The target is a putative lumazine-binding protein from Reichenbachiellaceae. Its site combines an exposed strand edge, a neighbouring helix and a patch of aromatic and basic side chains, and the binder was a 63-residue minibinder. All structures and binding changes here came from a computational model assessing predicted interfaces, and none was measured.

Target sequence: MKKLLLFILICTVPAISSAQSDEKETIMKVINQVFEAMRTRDSTLLKQCFTEAPNTFTAFINQEGESKLSIGDFSRFVNAVGQPKEQVWNEPIWNEKVEIDGNLASVWVDYAFYVDDQFSHCGVDAFHLIKRDDGWKIFHLVDTRRKTGCEVPDEFKP

Starting binder: EELKLKDAPDGKVTVILRGPGFYSEFVVKRDENGNPVPEYDKSPEALQIVLEYKEEIEAYMNR

Folding the sequences together gives this model.
């Protein structure tokens, strides 16, 4: 009789975890579609991941040691991705942190960037997404960049 | 848009481009063929800017 109650508790825990995991998995699919669009140079797929006029930024320390924020032009990003090029951009991510409050999501990932098989740099990608009738869309993206201290997992090294 | 170019270490160039609601600052180096390229390859926007202002950047680098 006591063993039957333990089975009931076990069954409820996996169902709750699966429902929450499904929403985070849906959000991460949108994030990974950005990198797929960059890899395949599909500017249409890229735009589908974002709202119509997202804010994009790069946070960095310049040559003078000053803390700077570049403010992006999304149409230039889209145009550059859509340019036919022989080189392949690969951006593995890890240590994904996803937070959800209703129709808002925040995603924080470590990344490394490769051109073909050559390491270029690493950093963090930080996203905010809004849930719309047509799915989750990125409206805010910030990256950082560094060439050292990357700690890239061995499975993502060429 | 307003373009500003200034020296960076090792013969590199800092590119600053400013416009309405837009600010881009990045370093340009030479690739193996001598062409100007952004220092960080994950810069699709910077690559586009280098293409748009290639003559101005090359003139500055060659002065």
């Amino acid at each position: 009789m006591k063993k039957l109650l333990l089975f009931i508790l076990i069954c409820t825990v996996p169902a709750i975890s699966s429902a929450q995991s499904d929403e985070k998995e849906t959000i991460m699919k949108v994030i990974n579609q950005v990198f797929e669009a960059m890899r395949t140079r599909d500017s249409t797929l890229l735009k589908q991941c974002f709202t119509e006029a997202p804010n994009t930024f790069t946070a960095f320390i310049n040559q003078e040691g000053e803390s700077k924020l570049s403010i992006g032009d999304f149409s230039r990003f889209v145009n550059a991705v859509g340019q036919p090029k022989e080189q392949v951009w690969n951006e593995p991510i890890w240590n994904e942190k996803v937070e959800i409050d209703g129709n808002l999501a925040s995603v924080w990932v470590d990344y490394a960037f490769y051109v073909d098989d050559q390491f270029s740099h690493c950093g963090v990608d930080a996203f905010h997404l809004i849930k719309r009738d047509d799915g989750w869309k990125i409206f805010h993206l910030v990256d950082t960049r560094r060439k050292t201290g990357c700690e890239v997992p061995d499975e993502f090294k060429p | 848009e307003e373009l500003k170019l200034k020296d960076a270490p090792d013969g590199k160039v800092t590119v600053i481009l400013r416009g309405p609601g837009f600010y881009s600052e990045f370093v340009v180096k030479r690739d193996e063929n001598g062409n100007p390229v952004p220092e960080y390859d994950k810069s699709p926007e910077a690559l586009q800017i280098v293409l748009e202002y290639k003559e101005e950047i090359e003139a500055y680098m060659n002065r």

At the start, the binder's third strand paired with the target's through a backbone hydrogen bond from binder Tyr23 to target Ile71. Its first helix lay against target Arg76, and the preceding loop reached target His121, Arg145 and Lys147.

The first trial changed binder Ile49 to Tyr, and predicted affinity diminished. The isoleucine, in the first helix, had rested against target Arg76, whereas the variant could not be placed reliably. A rigid aromatic ring may have been too bulky there.

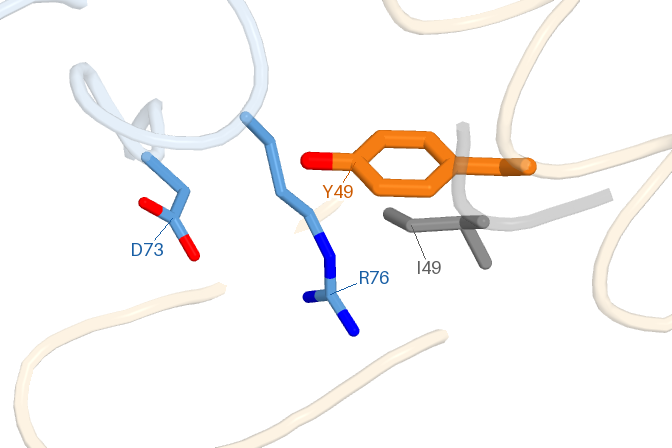
Binder Ile49 to Tyr near target Asp73 and Arg76, with the old side chain gray, the new one orange and target residues blue. In every panel, a dashed line is a polar contact in that particular model; the description keeps to bonds found in a majority of the models.

Next came Glu25 to Leu with Glu39 to Asp, a pair predicted to be very harmful to binding. Binder Glu25, in the third strand, had leaned on target Phe60, hydrogen-bonded to Asn62 and Ser70, and formed a salt bridge with Lys68. Binder Glu39, in the loop, had a backbone hydrogen bond to target Lys147. No dependable arrangement emerged, and this trial alone could not apportion blame.

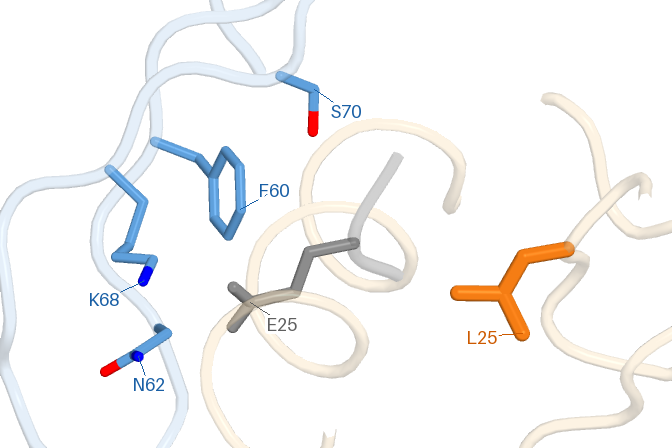
Binder Glu25 to Leu, overlaid on the earlier pose, with target Phe60, Asn62, Lys68 and Ser70.

Ile49 to Met was probably indistinguishable in affinity from the working design, according to the model. Methionine lay against target Arg76 as isoleucine had, although binder Asp41 lost its contacts with target Phe113 and Ser120. A flexible nonpolar chain seemed an adequate partner for the arginine's aliphatic stem, but was not kept.

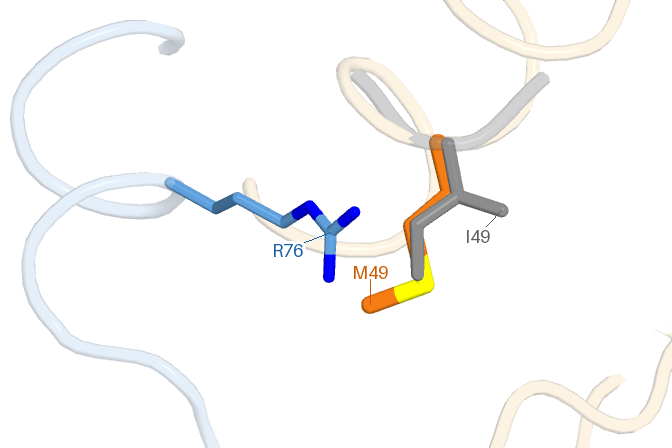
Binder Ile49 to Met beside target Arg76.

With Leu47 to Trp and Gln48 to Leu, both in the first helix, predicted affinity was retained. Binder Leu47 had lacked a steady partner, and tryptophan only grazed target Lys85, Gln87 and Trp89. Leucine at 48 kept glutamine's contact with target Arg76 and added Asn79 and Ala80, while binder Tyr40 slipped off target His121 and Arg145. Gains and losses may have cancelled, and neither replacement was adopted.

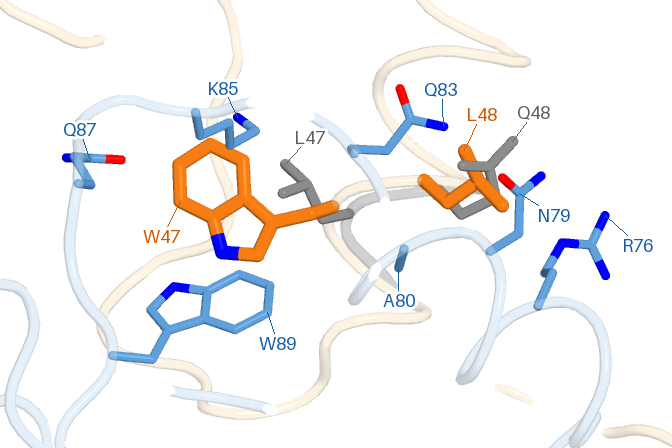
Binder Leu47 to Trp and Gln48 to Leu, with target Arg76, Asn79, Ala80, Lys85, Gln87 and Trp89.

For modelled binding, Glu25 to Tyr was inconsequential. Tyrosine preserved the contact with target Phe60 and the backbone hydrogen bond to Ser70, but gave up the bonds to Asn62 and Lys68. The salt bridge was therefore apparently dispensable, perhaps because an aromatic ring against Phe60 compensated. The working design kept its glutamate.

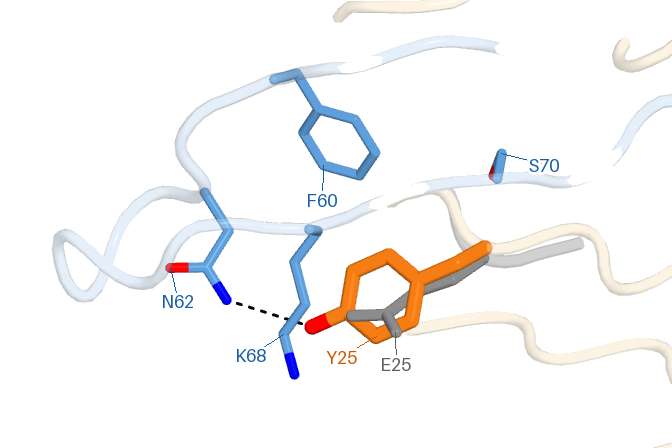
Binder Glu25 to Tyr among target Phe60, Asn62, Lys68 and Ser70.

Glu25 to Leu, now on its own, was predicted to bind far more loosely. The glutamate's contacts around target Phe60 and Lys68 gave way to an uncertain placement, so this replacement sufficed to explain the earlier pair's result. Since tyrosine was tolerated, lost charge seems an incomplete explanation. Leucine may lack the reach and polar tip that the other two share.

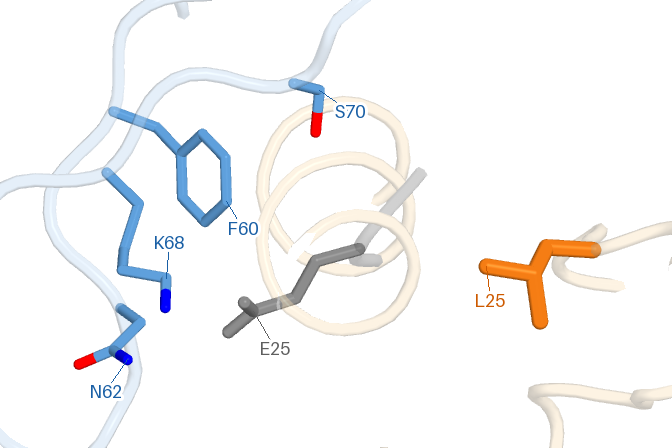
Binder Glu25 to Leu, superposed on the earlier pose, facing target Phe60, Asn62, Lys68 and Ser70.

Under Glu25 to Leu with Glu45 to Lys, computed affinity fell steeply. Binder Glu45, early in the first helix, had nestled against target Gly72, Asp73 and Arg76 and hydrogen-bonded to the Asp73 backbone. Again the complex was poorly defined. Lysine beside an arginine might be unwelcome, but the leucine masked any separate effect.

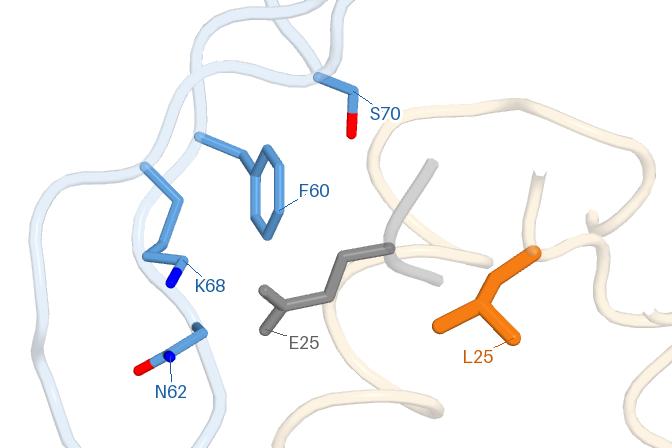
Binder Glu25 to Leu, set on the earlier pose, near target Phe60, Asn62, Lys68 and Ser70.

Leu47 to Met was predicted to benefit binding. Where leucine had made no lasting contact, methionine settled against target Trp89. Its unbranched, sulfur-bearing chain plausibly fitted the indole better than leucine or the bulky tryptophan tried earlier. Binder Asp41 also gained contact with target Arg145, and binder Lys42 with target Val115, though the backbone bond from binder Glu25 to target Ser70 was lost. Met47 entered the working design.

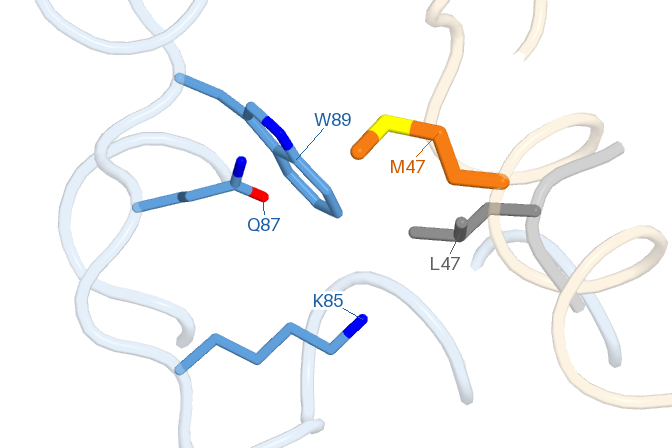
Binder Leu47 to Met with target Lys85, Gln87 and Trp89.

Lys42 to Leu, in the loop, probably bound no differently in the model. By now the lysine lay against target Val115 and Ser120, and leucine did the same. That suggested the position was contributing hydrocarbon surface more than charge. Lysine stayed.

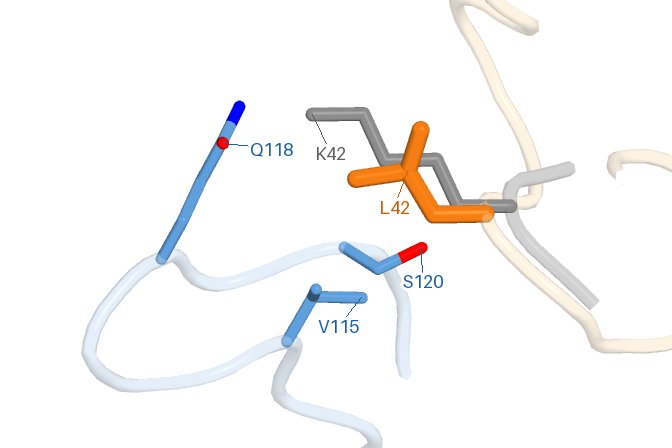
Binder Lys42 to Leu near target Val115, Gln118 and Ser120.

With Val27 to Met and Ile49 to Gln, predicted affinity dropped sharply. Yet binder residue 27, in the third strand, still met target Gln63, and residue 49 still met target Arg76. The contacts did not explain the loss. Burying a polar amide at 49 could have been costly, but neither replacement was tested alone.

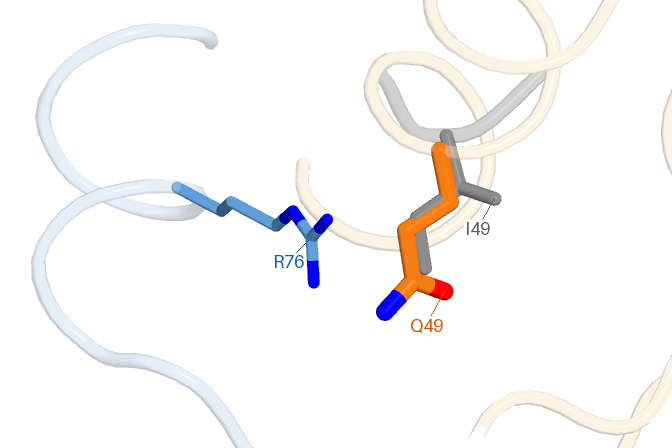
Binder Ile49 to Gln next to target Arg76.

Ser43 to Thr proved beneficial for computed binding. This loop serine had hydrogen-bonded to target Arg145, whereas threonine only brushed Trp89, Phe113, His121 and Arg145. The gains appeared in its neighbours: binder Tyr40 and Lys42 made backbone hydrogen bonds to target Ser120 and Trp89 respectively, and binder Pro44 reached target Val81. The branched side chain may have steadied the loop in a better-fitting shape. Thr43 was carried forward.

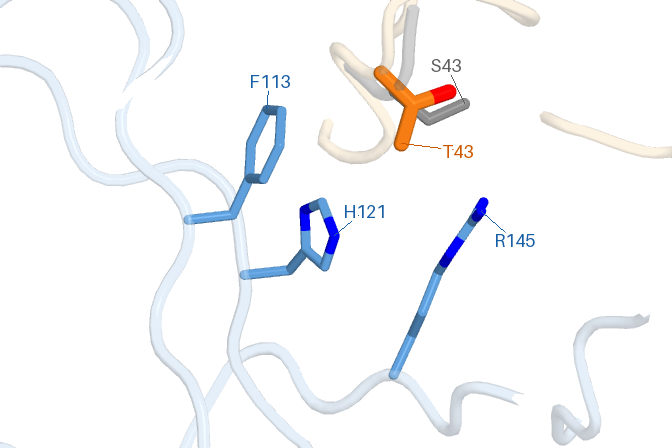
Binder Ser43 to Thr with target Phe113, His121 and Arg145.

Glu39 to Asp with Ala46 to Asn was probably tighter than the working design, the model indicated. Binder residue 39 skimmed target Lys147 before and after, keeping an acid near that base. In the first helix, asparagine came lightly against target Arg145, where alanine had had no steady partner. Binder Tyr40 regained target His121, hinting at a subtle loop adjustment. Both replacements were kept, and the credit could not be divided.

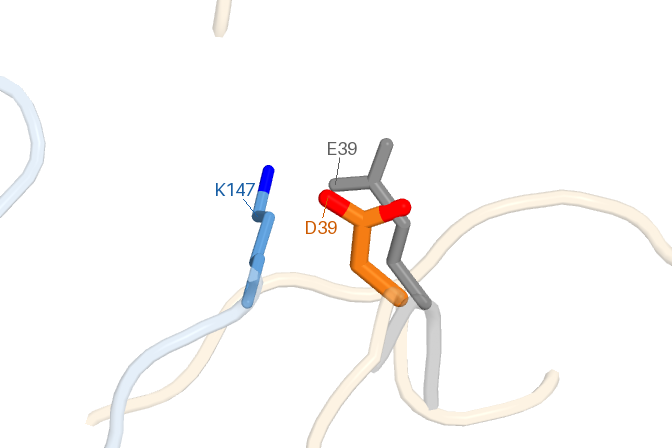
Binder Glu39 to Asp beside target Lys147.

Phe22 to Met left predicted affinity about where it was. The phenylalanine, in the third strand, had covered target Gly72 and Asp73, while methionine touched only Asp73. An aromatic ring seemed unnecessary there, but the replacement offered no advantage and was dropped.

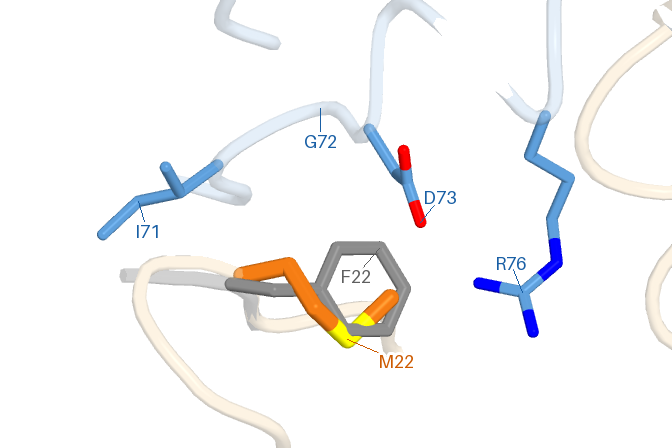
Binder Phe22 to Met with target Ile71, Gly72, Asp73 and Arg76.

For predicted binding, Glu45 to Ile was harmful. Isoleucine found target Phe77 but surrendered the glutamate's contacts with Gly72, Asp73 and Arg76, including the hydrogen bond to the Asp73 backbone. The new hydrophobic contact apparently could not repay the loss of a polar group suited to that exposed backbone. Glutamate remained.

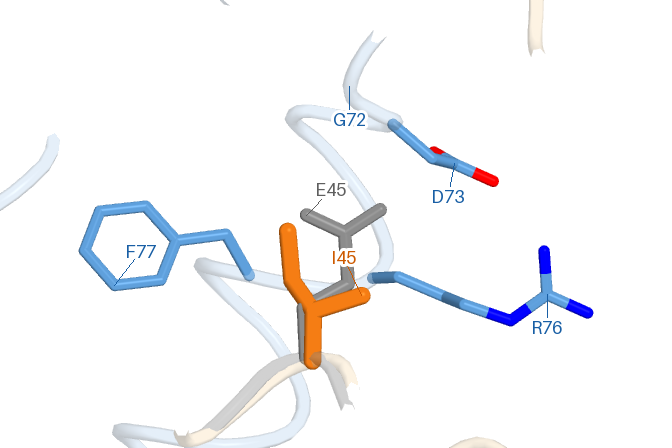
Binder Glu45 to Ile near target Gly72, Asp73, Arg76 and Phe77.

Glu25 to Ile with Ile49 to Leu was expected to bind much more loosely. The model found no trustworthy arrangement to replace binder Glu25's contacts with target Phe60, Asn62 and Lys68, or binder Ile49's with target Arg76. Another short, branched hydrocarbon at 25 was the likelier culprit, though it was not isolated.

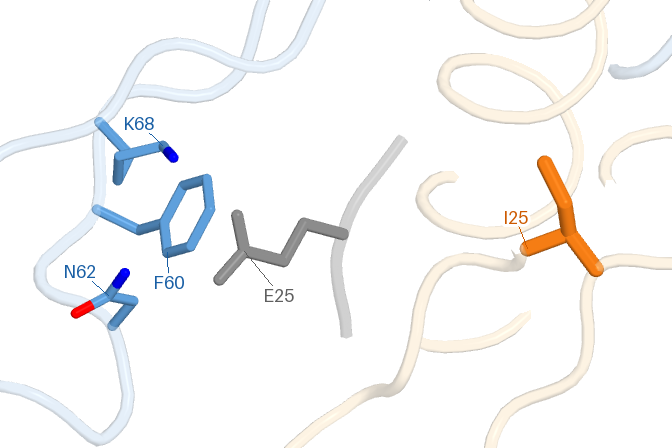
Binder Glu25 to Ile, laid over the earlier pose, with target Phe60, Asn62 and Lys68.

With Leu17 to Lys and Glu25 to Gly, predicted affinity diminished greatly, and the binder's position was again uncertain. Binder Leu17, in the second strand, had only grazed target Arg76, and lysine could have repelled that residue or disturbed the fold. Glycine removed the side chain serving target Phe60, Asn62 and Lys68, and may have loosened the strand. Either replacement could have contributed.

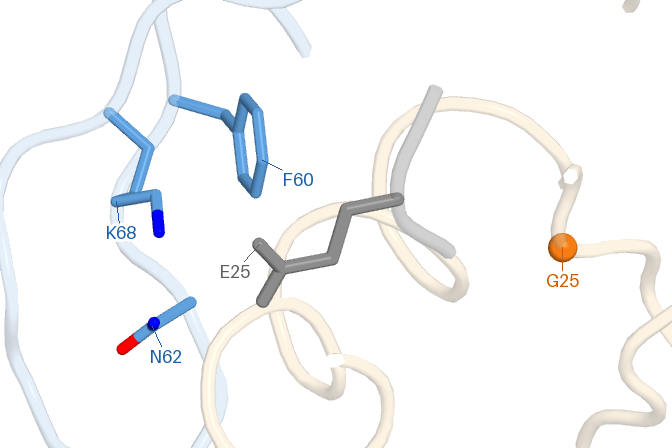
Binder Glu25 to Gly, placed on the earlier pose, opposite target Phe60, Asn62 and Lys68.

The best design overall carried Glu39 to Asp, Ser43 to Thr, Ala46 to Asn and Leu47 to Met. It was predicted to bind far better than the start, with a confidently modelled interface.

Final binder: EELKLKDAPDGKVTVILRGPGFYSEFVVKRDENGNPVPDYDKTPENMQIVLEYKEEIEAYMNR

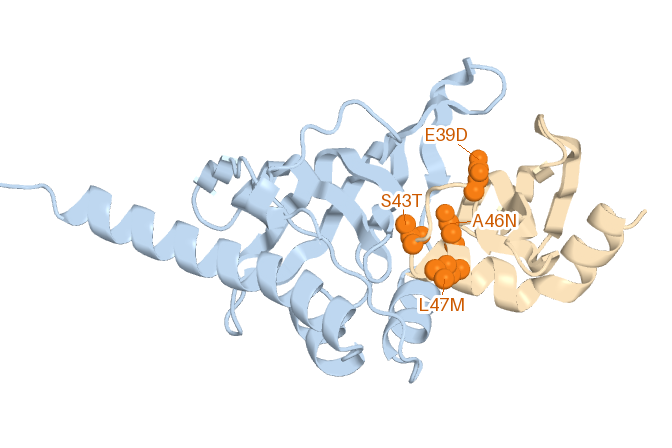
The final complex, target pale blue and binder pale orange, with side chains that differ from the start as orange spheres.

The predictions favored a binder whose third strand paired with target Ile71 through Tyr23, with a long, polar-tipped side chain at 25, glutamate or tyrosine, facing target Phe60 and Lys68. Along the target helix they favored Glu45 at the Asp73 backbone and isoleucine or methionine at 49 against Arg76, which also formed salt bridges with binder Glu1 and Glu52 in the start and final designs. Around target Trp89 and Arg145 they favored Met47, Thr43, and Asp39 together with Asn46, alongside the unchanged Pro44, while positions 22 and 42 tolerated nonpolar substitutes. They argued against leucine at 25, tyrosine at 49 and isoleucine at 45 and, less certainly because other replacements accompanied them, against isoleucine or glycine at 25 and the pairing of Met27 with Gln49.